Side-chain chemistry of a minibinder against a NUDIX hydrolase

This site on a NUDIX hydrolase from Chloroflexota poses a mixed chemical problem. Prolines, leucines and methionine lie among arginines and exposed loop backbone, so a binder must cover nonpolar surface while accommodating charges and hydrogen-bonding groups. Every structure and binding effect here is computed, not measured.

Target sequence: MTPPCTLDDVRAALRLPAFDGPVAQRRMAPIARPMLRAAGRPEGPRLGAVLILLYCADDDLHVVLTQRPEYDGVHAGQVSCPGGRHEPPESLGQTALRETYEEIGVPPADVELLGQLTSLYVMPSDFEVHPFVGRYLGDGRPSFIPDTREVAAILEVPLRLLLDPATRAEEEMELRGGLRLPVPFFRVGEHRVWGATAMILSEFVERLREVQGTSESASHPM

Starting binder, 63 residues: GIEETKEYYAAFVQLEGTDEVDLTEKQFKELEKFLEKNRKGKELTLKQIIQLIYIFLKEIRSQ

Folding the sequences together gives this model.
Amino acid sequence: MTPPCTLDDVRAALRLPAFDGPVAQRRMAPIARPMLRAAGRPEGPRLGAVLILLYCADDDLHVVLTQRPEYDGVHAGQVSCPGGRHEPPESLGQTALRETYEEIGVPPADVELLGQLTSLYVMPSDFEVHPFVGRYLGDGRPSFIPDTREVAAILEVPLRLLLDPATRAEEEMELRGGLRLPVPFFRVGEHRVWGATAMILSEFVERLREVQGTSESASHPM
Amino acid sequence: GIEETKEYYAAFVQLEGTDEVDLTEKQFKELEKFLEKNRKGKELTLKQIIQLIYIFLKEIRSQ
């Protein structure tokens, strides 16, 4: 039986030497992605940042995710980490904190950044997402103030749920034009967390499993 | 055809979770030719088509 994950475990996970972030991310990718980089561009890719926000309650860490409104175009109902586009001259860490404040009302001063995960390139938009991990500095659960134009729901996910292998599933998803594709996801209550968010969470979870000695070592999923 | 190609591209964009990518009409025609070249005499799965779209986009951006 695996003990509860602590903030010290999180710090250790973020400092693991030579951890293969891209492989861990690809475990939750819908399609095997070629290794793509924006090269030779004068301005480089567009940048953004997201935050895996952690808080401690009920003797466990919780991850804070947001669900977008159903009327939000291609993102309708999608579950993601708080985050958004980089706005120079701020740092990418400041982007993650600013967007979190804008979306769910947790002030940057109440969050300590613990580290980064592997950046993720989004080919269609030429966009590079930089995931950060941070902890809420207050006692217990934050007092969320969601921006209801952008956030339909705040999901507070016990970290032990994400670490449970049974939470990972794969089902066919109907895409535009009635096209269908098998998509891996994390099952969080009635929600399916998939796509870039699932890839980012997959790396975080795999790093934590390595620290706790629960990593699957039998066969490599690629 | 071109309309079918646009539907595949729209599904790819949906799967990637972005709303900022539009190809020009010329680029859609180029994509259609690229997909047809790679499928002649064979049926491709949606997964294969999306992987070809990745390759196509990489090529036009490296120019």
């Amino acid at each position: 039986m695996t003990p509860p994950c602590t903030l010290d475990d999180v710090r250790a996970a973020l400092r693991l030497p030579a951890f293969d972030g891209p492989v861990a991310q690809r475990r939750m990718a819908p399609i095997a992605r070629p290794m793509l980089r924006a090269a030779g561009r004068p301005e480089g890719p567009r940048l953004g940042a997201v935050l895996i926000l952690l808080y401690c309650a009920d003797d466990d860490l919780h991850v804070v995710l947001t669900q977008r409104p159903e009327y939000d175009g291609v993102h309708a109902g999608q579950v993601s980490c708080p985050g958004g586009r980089h706005e120079p001259p701020e740092s990418l860490g400041q982007t993650a904190l600013r967007e979190t404040y804008e979306e769910i009302g947790v002030p940057p001063a109440d969050v300590e950044l613990l580290g980064q995960l592997t950046s993720l390139y989004v080919m269609p938009s030429d966009f590079e997402v930089h995931p950060f991990v941070g902890r809420y500095l207050g006692d217990g659960r934050p007092s969320f103030i969601p921006d209801t134009r952008e956030v339909a729901a705040i999901l507070e996910v016990p970290l032990r749920l994400l670490l449970d292998p049974a939470t990972r599933a794969e089902e066919e998803m109907e895409l535009r034009g009635g096209l269908r594709l098998p998509v891996p996801f994390f099952r969080v209550g009635e929600h399916r967390v998939w796509g870039a968010t699932a890839m980012i969470l997959s790396e975080f979870v795999e790093r934590l499993r390595e620290v706790q000695g629960t990593s699957e070592s039998a066969s490599h999923p690629m | 055809g071109i309309e079918e190609t646009k539907e595949y591209y729209a599904a790819f964009v949906q799967l990637e979770g972005t709303d900022e990518v539009d190809l020009t009409e010329k680029q859609f025609k180029e994509l259609e030719k690229f997909l047809e070249k790679n499928r002649k005499g064979k049926e491709l799965t949606l997964k294969q088509i999306i992987q070809l779209i990745y390759i196509f986009l990489k090529e036009i951006r490296s120019q």

The binder meets the target through helix 1, the following loop and helix 3. Each variant carries substitutions in the binder and is compared with the baseline, the best design so far.

1. What happens with Q51W and Y54E? Binder Gln51 rests on target Ile31, while Tyr54 hydrogen-bonds to target Arg33 and also touches Pro34, Leu36 and Met123. Result: The variant is inferior by the score, and its placement on the target is uncertain. Losing the broad aromatic contact is a plausible cause, though the bulky tryptophan may contribute.

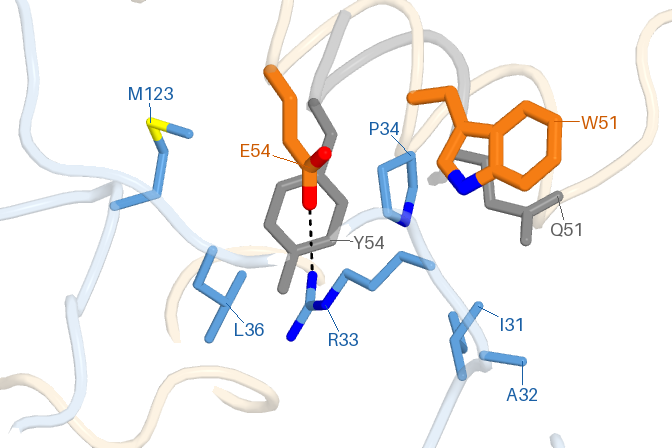
Y54E and Q51W, with old side chains gray, new ones orange, and target Ile31, Ala32, Arg33, Pro34, Leu36 and Met123 blue. These views use one predicted model apiece and draw its polar contacts as dashes; only those that persist from model to model count as bonds in the text.

2. How do Q14E and T24S fare? Binder Gln14 touches target Leu175 and hydrogen-bonds to the Arg176 backbone; Thr24, in the binder's loop, has no lasting contact. Result: The score is essentially unchanged. Glu14 keeps both interactions and also leans on target Arg176, while Ser24 remains unengaged.

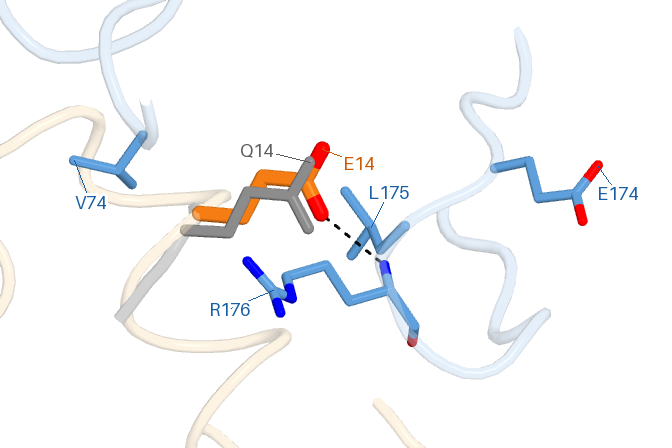
Q14E beside target Val74, Glu174, Leu175 and Arg176.

3. What does Q14E do alone, replacing the helix 1 amide that meets target Leu175 and Arg176? Result: It is level with the baseline. The packing and backbone hydrogen bond persist, suggesting that either amide or carboxylate serves here.

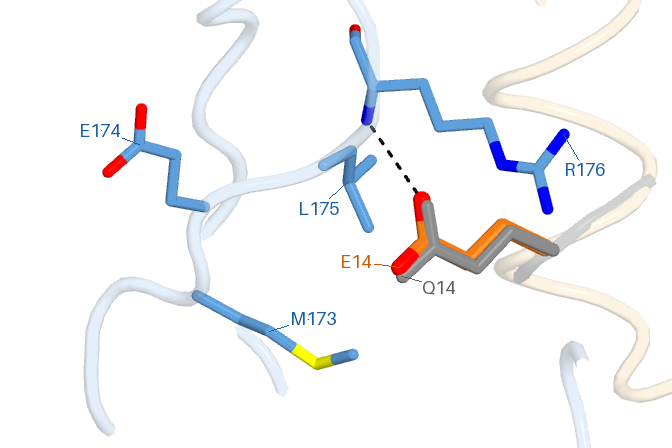
Q14E with target Met173, Glu174, Leu175 and Arg176.

4. Binder Phe28, in helix 2, makes no consistent target contact. What follows from F28Y? Result: The two designs are comparable by the score, probably because Tyr28 also stays off the interface. Elsewhere, binder Lys47 reaches target Leu181, and binder Gln51 leaves target Ile31.

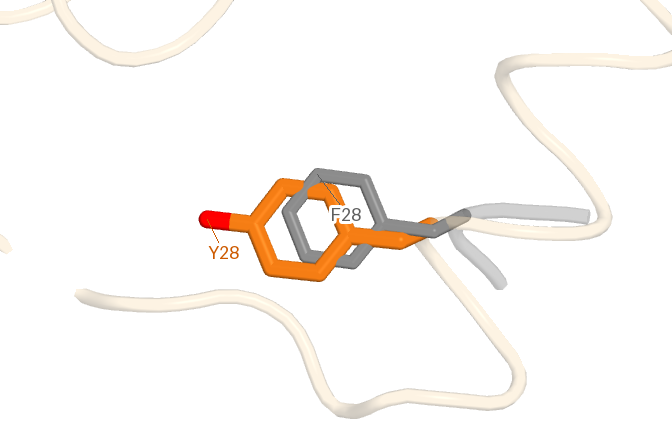
F28Y, with no target residue near enough to draw.

5. What is the effect of E20K with Y54T? Glu20, in the binder's loop, forms salt bridges with target Arg46 and Arg85, and binder Tyr54 covers the patch around target Pro34. Result: By the score this variant is far inferior, and no reliable bound arrangement emerges. A positive charge facing arginines and the loss of the ring could both hurt, but their effects are not separated.

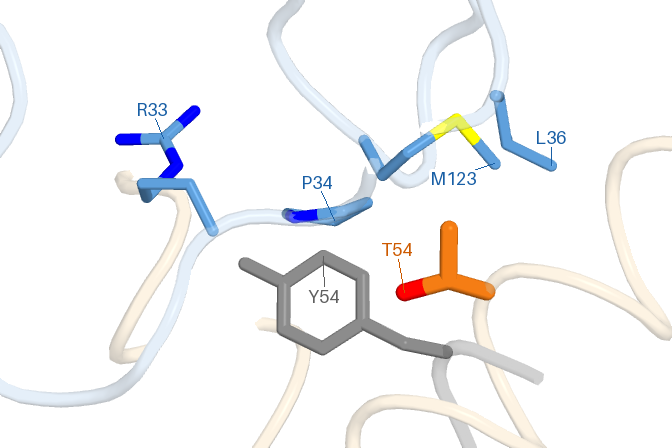
Y54T near target Arg33, Pro34, Leu36 and Met123.

6. Binder Val13, in helix 1, has no steady partner on the target. How does V13L compare? Result: It is superior by the score and becomes the baseline. Leu13 touches target Pro124, although binder Arg61 stops packing against target Asp126. The longer side chain probably helps by reaching the nonpolar proline ring.

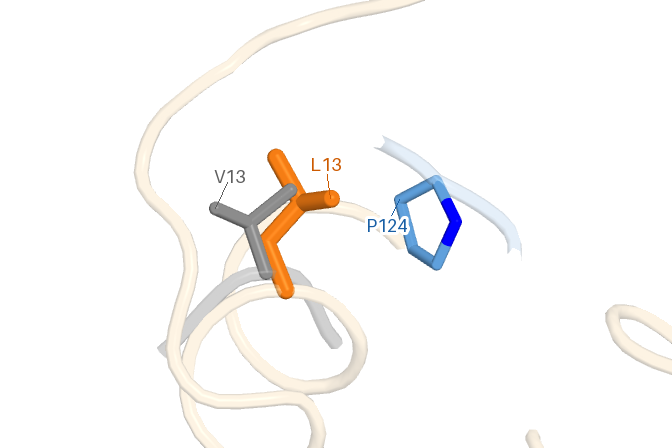
V13L beside target Pro124.

7. What comes of V21P and K58D? In this baseline, binder loop residue Val21 has no stable contact, and Lys58 in helix 3 only grazes target Met35 and Met123. Result: The pair is superior by the score and joins V13L in the baseline. Pro21 lies against target Pro124, while Asp58 touches target Leu36 and Ala38 and hydrogen-bonds to the backbone of Arg37 and Ala38. Binder Gln51, Ile55 and Leu57 gain contacts as Leu13 and Gln14 lose some. Proline may stiffen the loop, and a carboxylate may suit the arginine-rich stretch better than lysine, but neither can be credited alone.

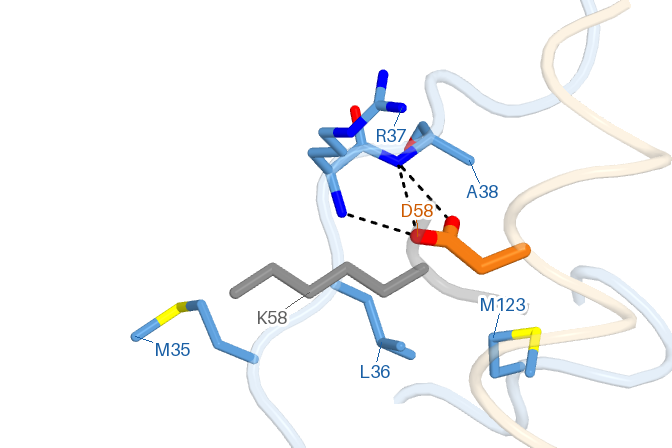
K58D among target Met35, Leu36, Arg37, Ala38 and Met123.

8. Binder Tyr8 rests on target Leu179, and binder Lys47 on target Ile31. Where do Y8F and K47R leave the design? Result: It is neither superior nor inferior by the score. Phe8 keeps the leucine contact, so the hydroxyl seems dispensable. Arg47 touches target Leu181 and hydrogen-bonds to the backbone of Pro30 and Pro182, yet the pair brings no net gain.

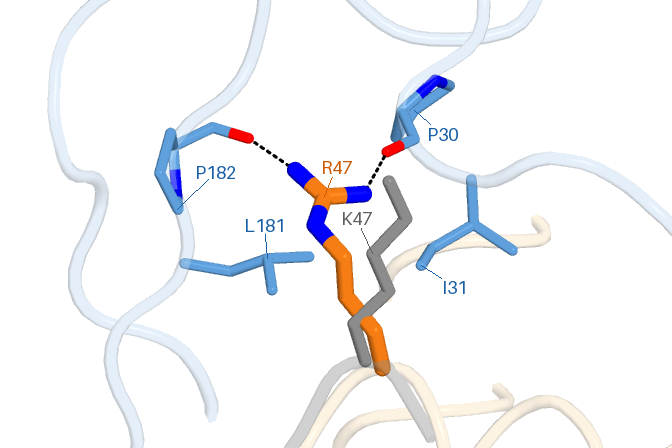
K47R with target Pro30, Ile31, Leu181 and Pro182.

9. How do E7N and D58E perform? Binder Glu7 touches target Gly177, and binder Asp58 engages the target loop from Leu36 to Ala38. Result: The variant roughly ties with the baseline, which stays. Asn7 retains its contact, Glu58 packs against target Arg37 and bonds to its backbone, and binder Gln14 adds packing with target Val74 and Arg176. Either acid appears acceptable at position 58.

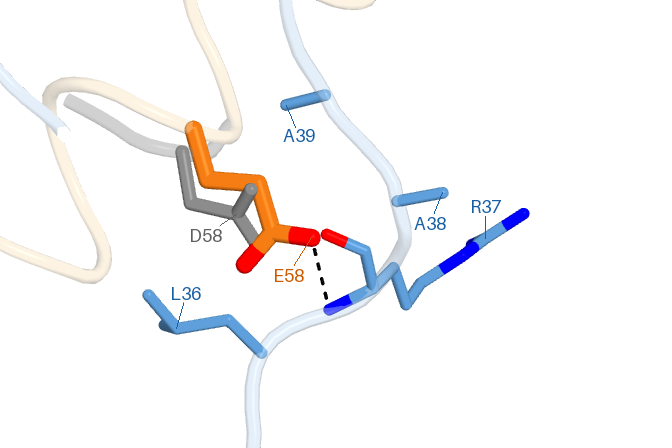
D58E alongside target Leu36, Arg37, Ala38 and Ala39.

10. What do E16D and E20Q do together? Binder Glu16 lies against target Pro124, while binder Glu20 pairs with target Arg46 and touches Ser125. Result: The variant is far inferior by the score, with no dependable model of the complex. Both substitutions look conservative, but one shortens a side chain and the other removes a charge; either could be costly.

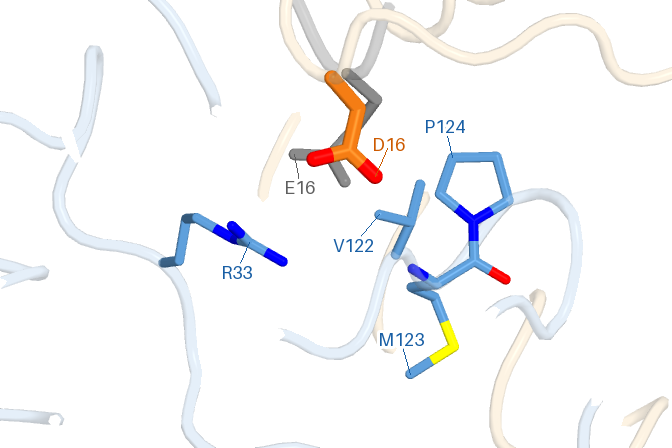
E16D near target Arg33, Val122, Met123 and Pro124.

11. What if E20H alone replaces the glutamate that meets target Arg46 and Ser125? Result: Histidine is inferior by the score. It merely brushes target Pro124 and Ser125, and binder Leu57 and Asp58 lose their respective contacts with target Pro124 and Ala38. A mostly neutral ring cannot replace the salt bridge, which suggests that negative charge matters here.

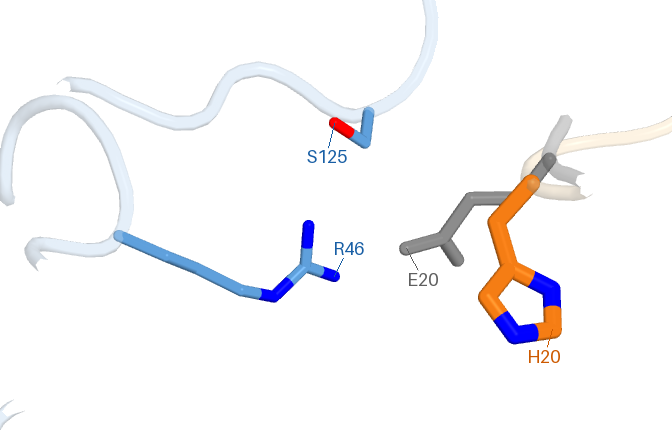
E20H beside target Arg46 and Ser125.

12. How does the design respond to T18M and R61L? Binder Thr18 touches target Pro124. Arg61, in binder helix 3, forms a salt bridge with target Asp126 and hydrogen-bonds to Tyr121 and the Met123 backbone. Result: The score marks this variant as inferior. Met18 keeps the proline contact, but Leu61 offers only packing, against target Ala38 and Asp126. Binder Glu20 also loses its salt bridge. The missing polar interactions probably outweigh contacts gained elsewhere, though neither substitution is tested alone.

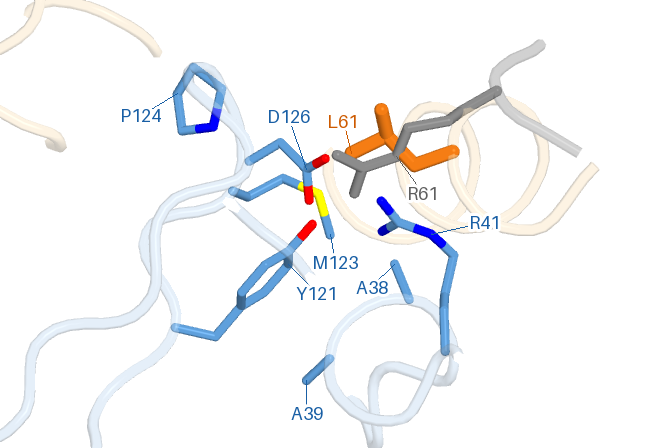
R61L amid target Ala38, Arg41, Tyr121, Met123 and Asp126.

13. In binder helix 3, Ile55 touches target Pro34, and Leu57 touches target Met123 and Pro124. What follows from I55P and L57V? Result: This pair proves superior by the score and enters the baseline. Val57 keeps both partners, while Pro55 only skims target Leu36. Binder Gln14 gains packing with target Arg176 and Trp194, and binder Lys47 bonds to the target's Pro30 backbone, but binder Asp58 loses its hold on target Arg37 and Ala38. Proline usually disturbs a helix and might here adjust the fit; the local contacts do not explain the gain.

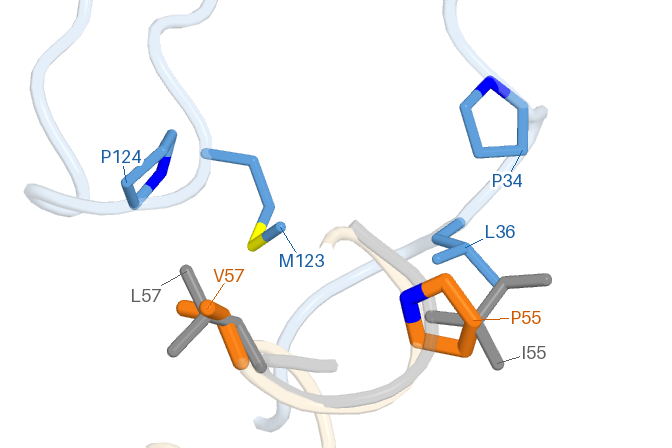
L57V and I55P with target Pro34, Leu36, Met123 and Pro124.

14. Binder Gln14 now touches target Val74, Leu175, Arg176 and Trp194. How does Q14E fare in this setting? Result: It is on a par with the baseline, and glutamine stays. Glu14 retains the backbone hydrogen bond and all those partners except Val74. Binder Leu15 gains target Ile31, while binder Glu7 leaves target Gly177.

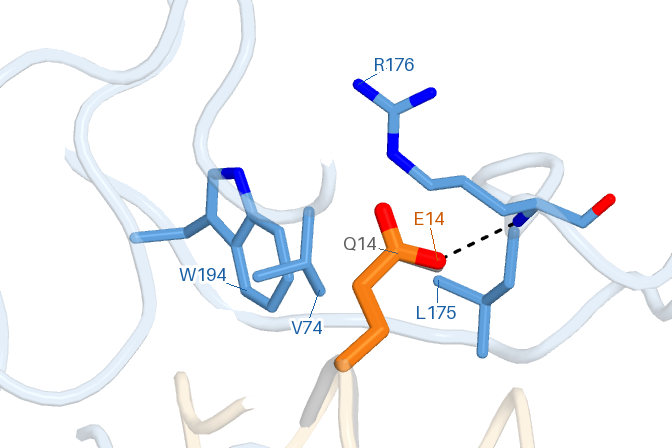
Q14E among target Val74, Leu175, Arg176 and Trp194.

15. What happens with G17T and E20T? The backbone of binder Gly17 hydrogen-bonds to target His75, and binder Glu20 pairs with target Arg46. Result: The variant is inferior by a wide margin in score. Thr17 touches target Gln78 and Thr20 touches target Pro124, but both polar interactions vanish, and binder Pro21 loses its packing. Removing the acid probably contributes, and threonine may also strain a turn suited to glycine.

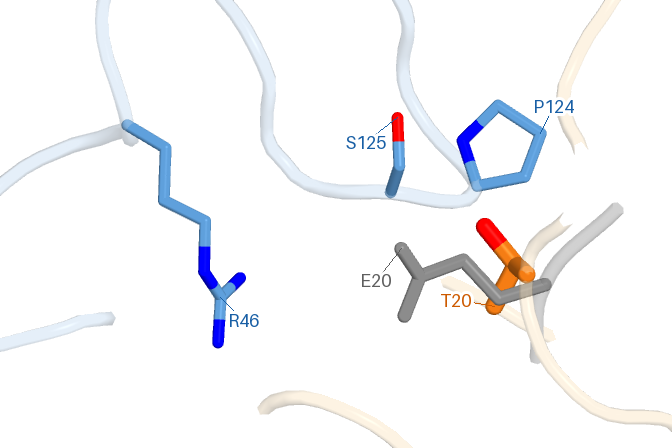
E20T near target Arg46, Pro124 and Ser125.

The best design overall is variant 13, carrying V13L, V21P, I55P, L57V and K58D. It is far superior to the start by the score, and its interface is predicted with confidence.

Final sequence: GIEETKEYYAAFLQLEGTDEPDLTEKQFKELEKFLEKNRKGKELTLKQIIQLIYPFVDEIRSQ

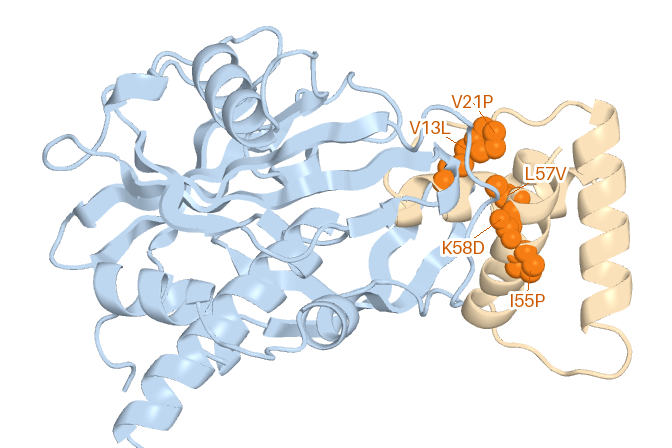
The whole final complex, with the target pale blue, the binder pale orange and side chains that differ from the start as orange spheres.

The predictions favor a binder that combines nonpolar cover with well-placed charges. Binder Phe12, Thr18, Pro21 and Val57 gather around target Pro124, while binder Tyr8, Ala11, Leu15 and Leu46 cover the patch of target Leu175, Leu179 and Leu181. Binder Tyr54 spreads its ring across target Ile31, Arg33, Pro34 and Met123. Leucine is favored over valine at binder position 13, although its direct contact does not persist, and Pro55 and Val57 are supported only as a pair.

The clearest polar preference is for glutamate at binder position 20, facing target Arg46: every variant that replaces it is inferior. Paired substitutions also point to arginine at position 61, opposite target Asp126, and an acid at 58. Position 14 accepts glutamine or glutamate, and conservative changes at 7, 8 and 47 appear tolerated. The predictions argue against neutralizing or reversing the charge of binder Glu20 and, more tentatively, against shortening Glu16, enlarging Gly17, removing the Tyr54 ring or making position 61 nonpolar.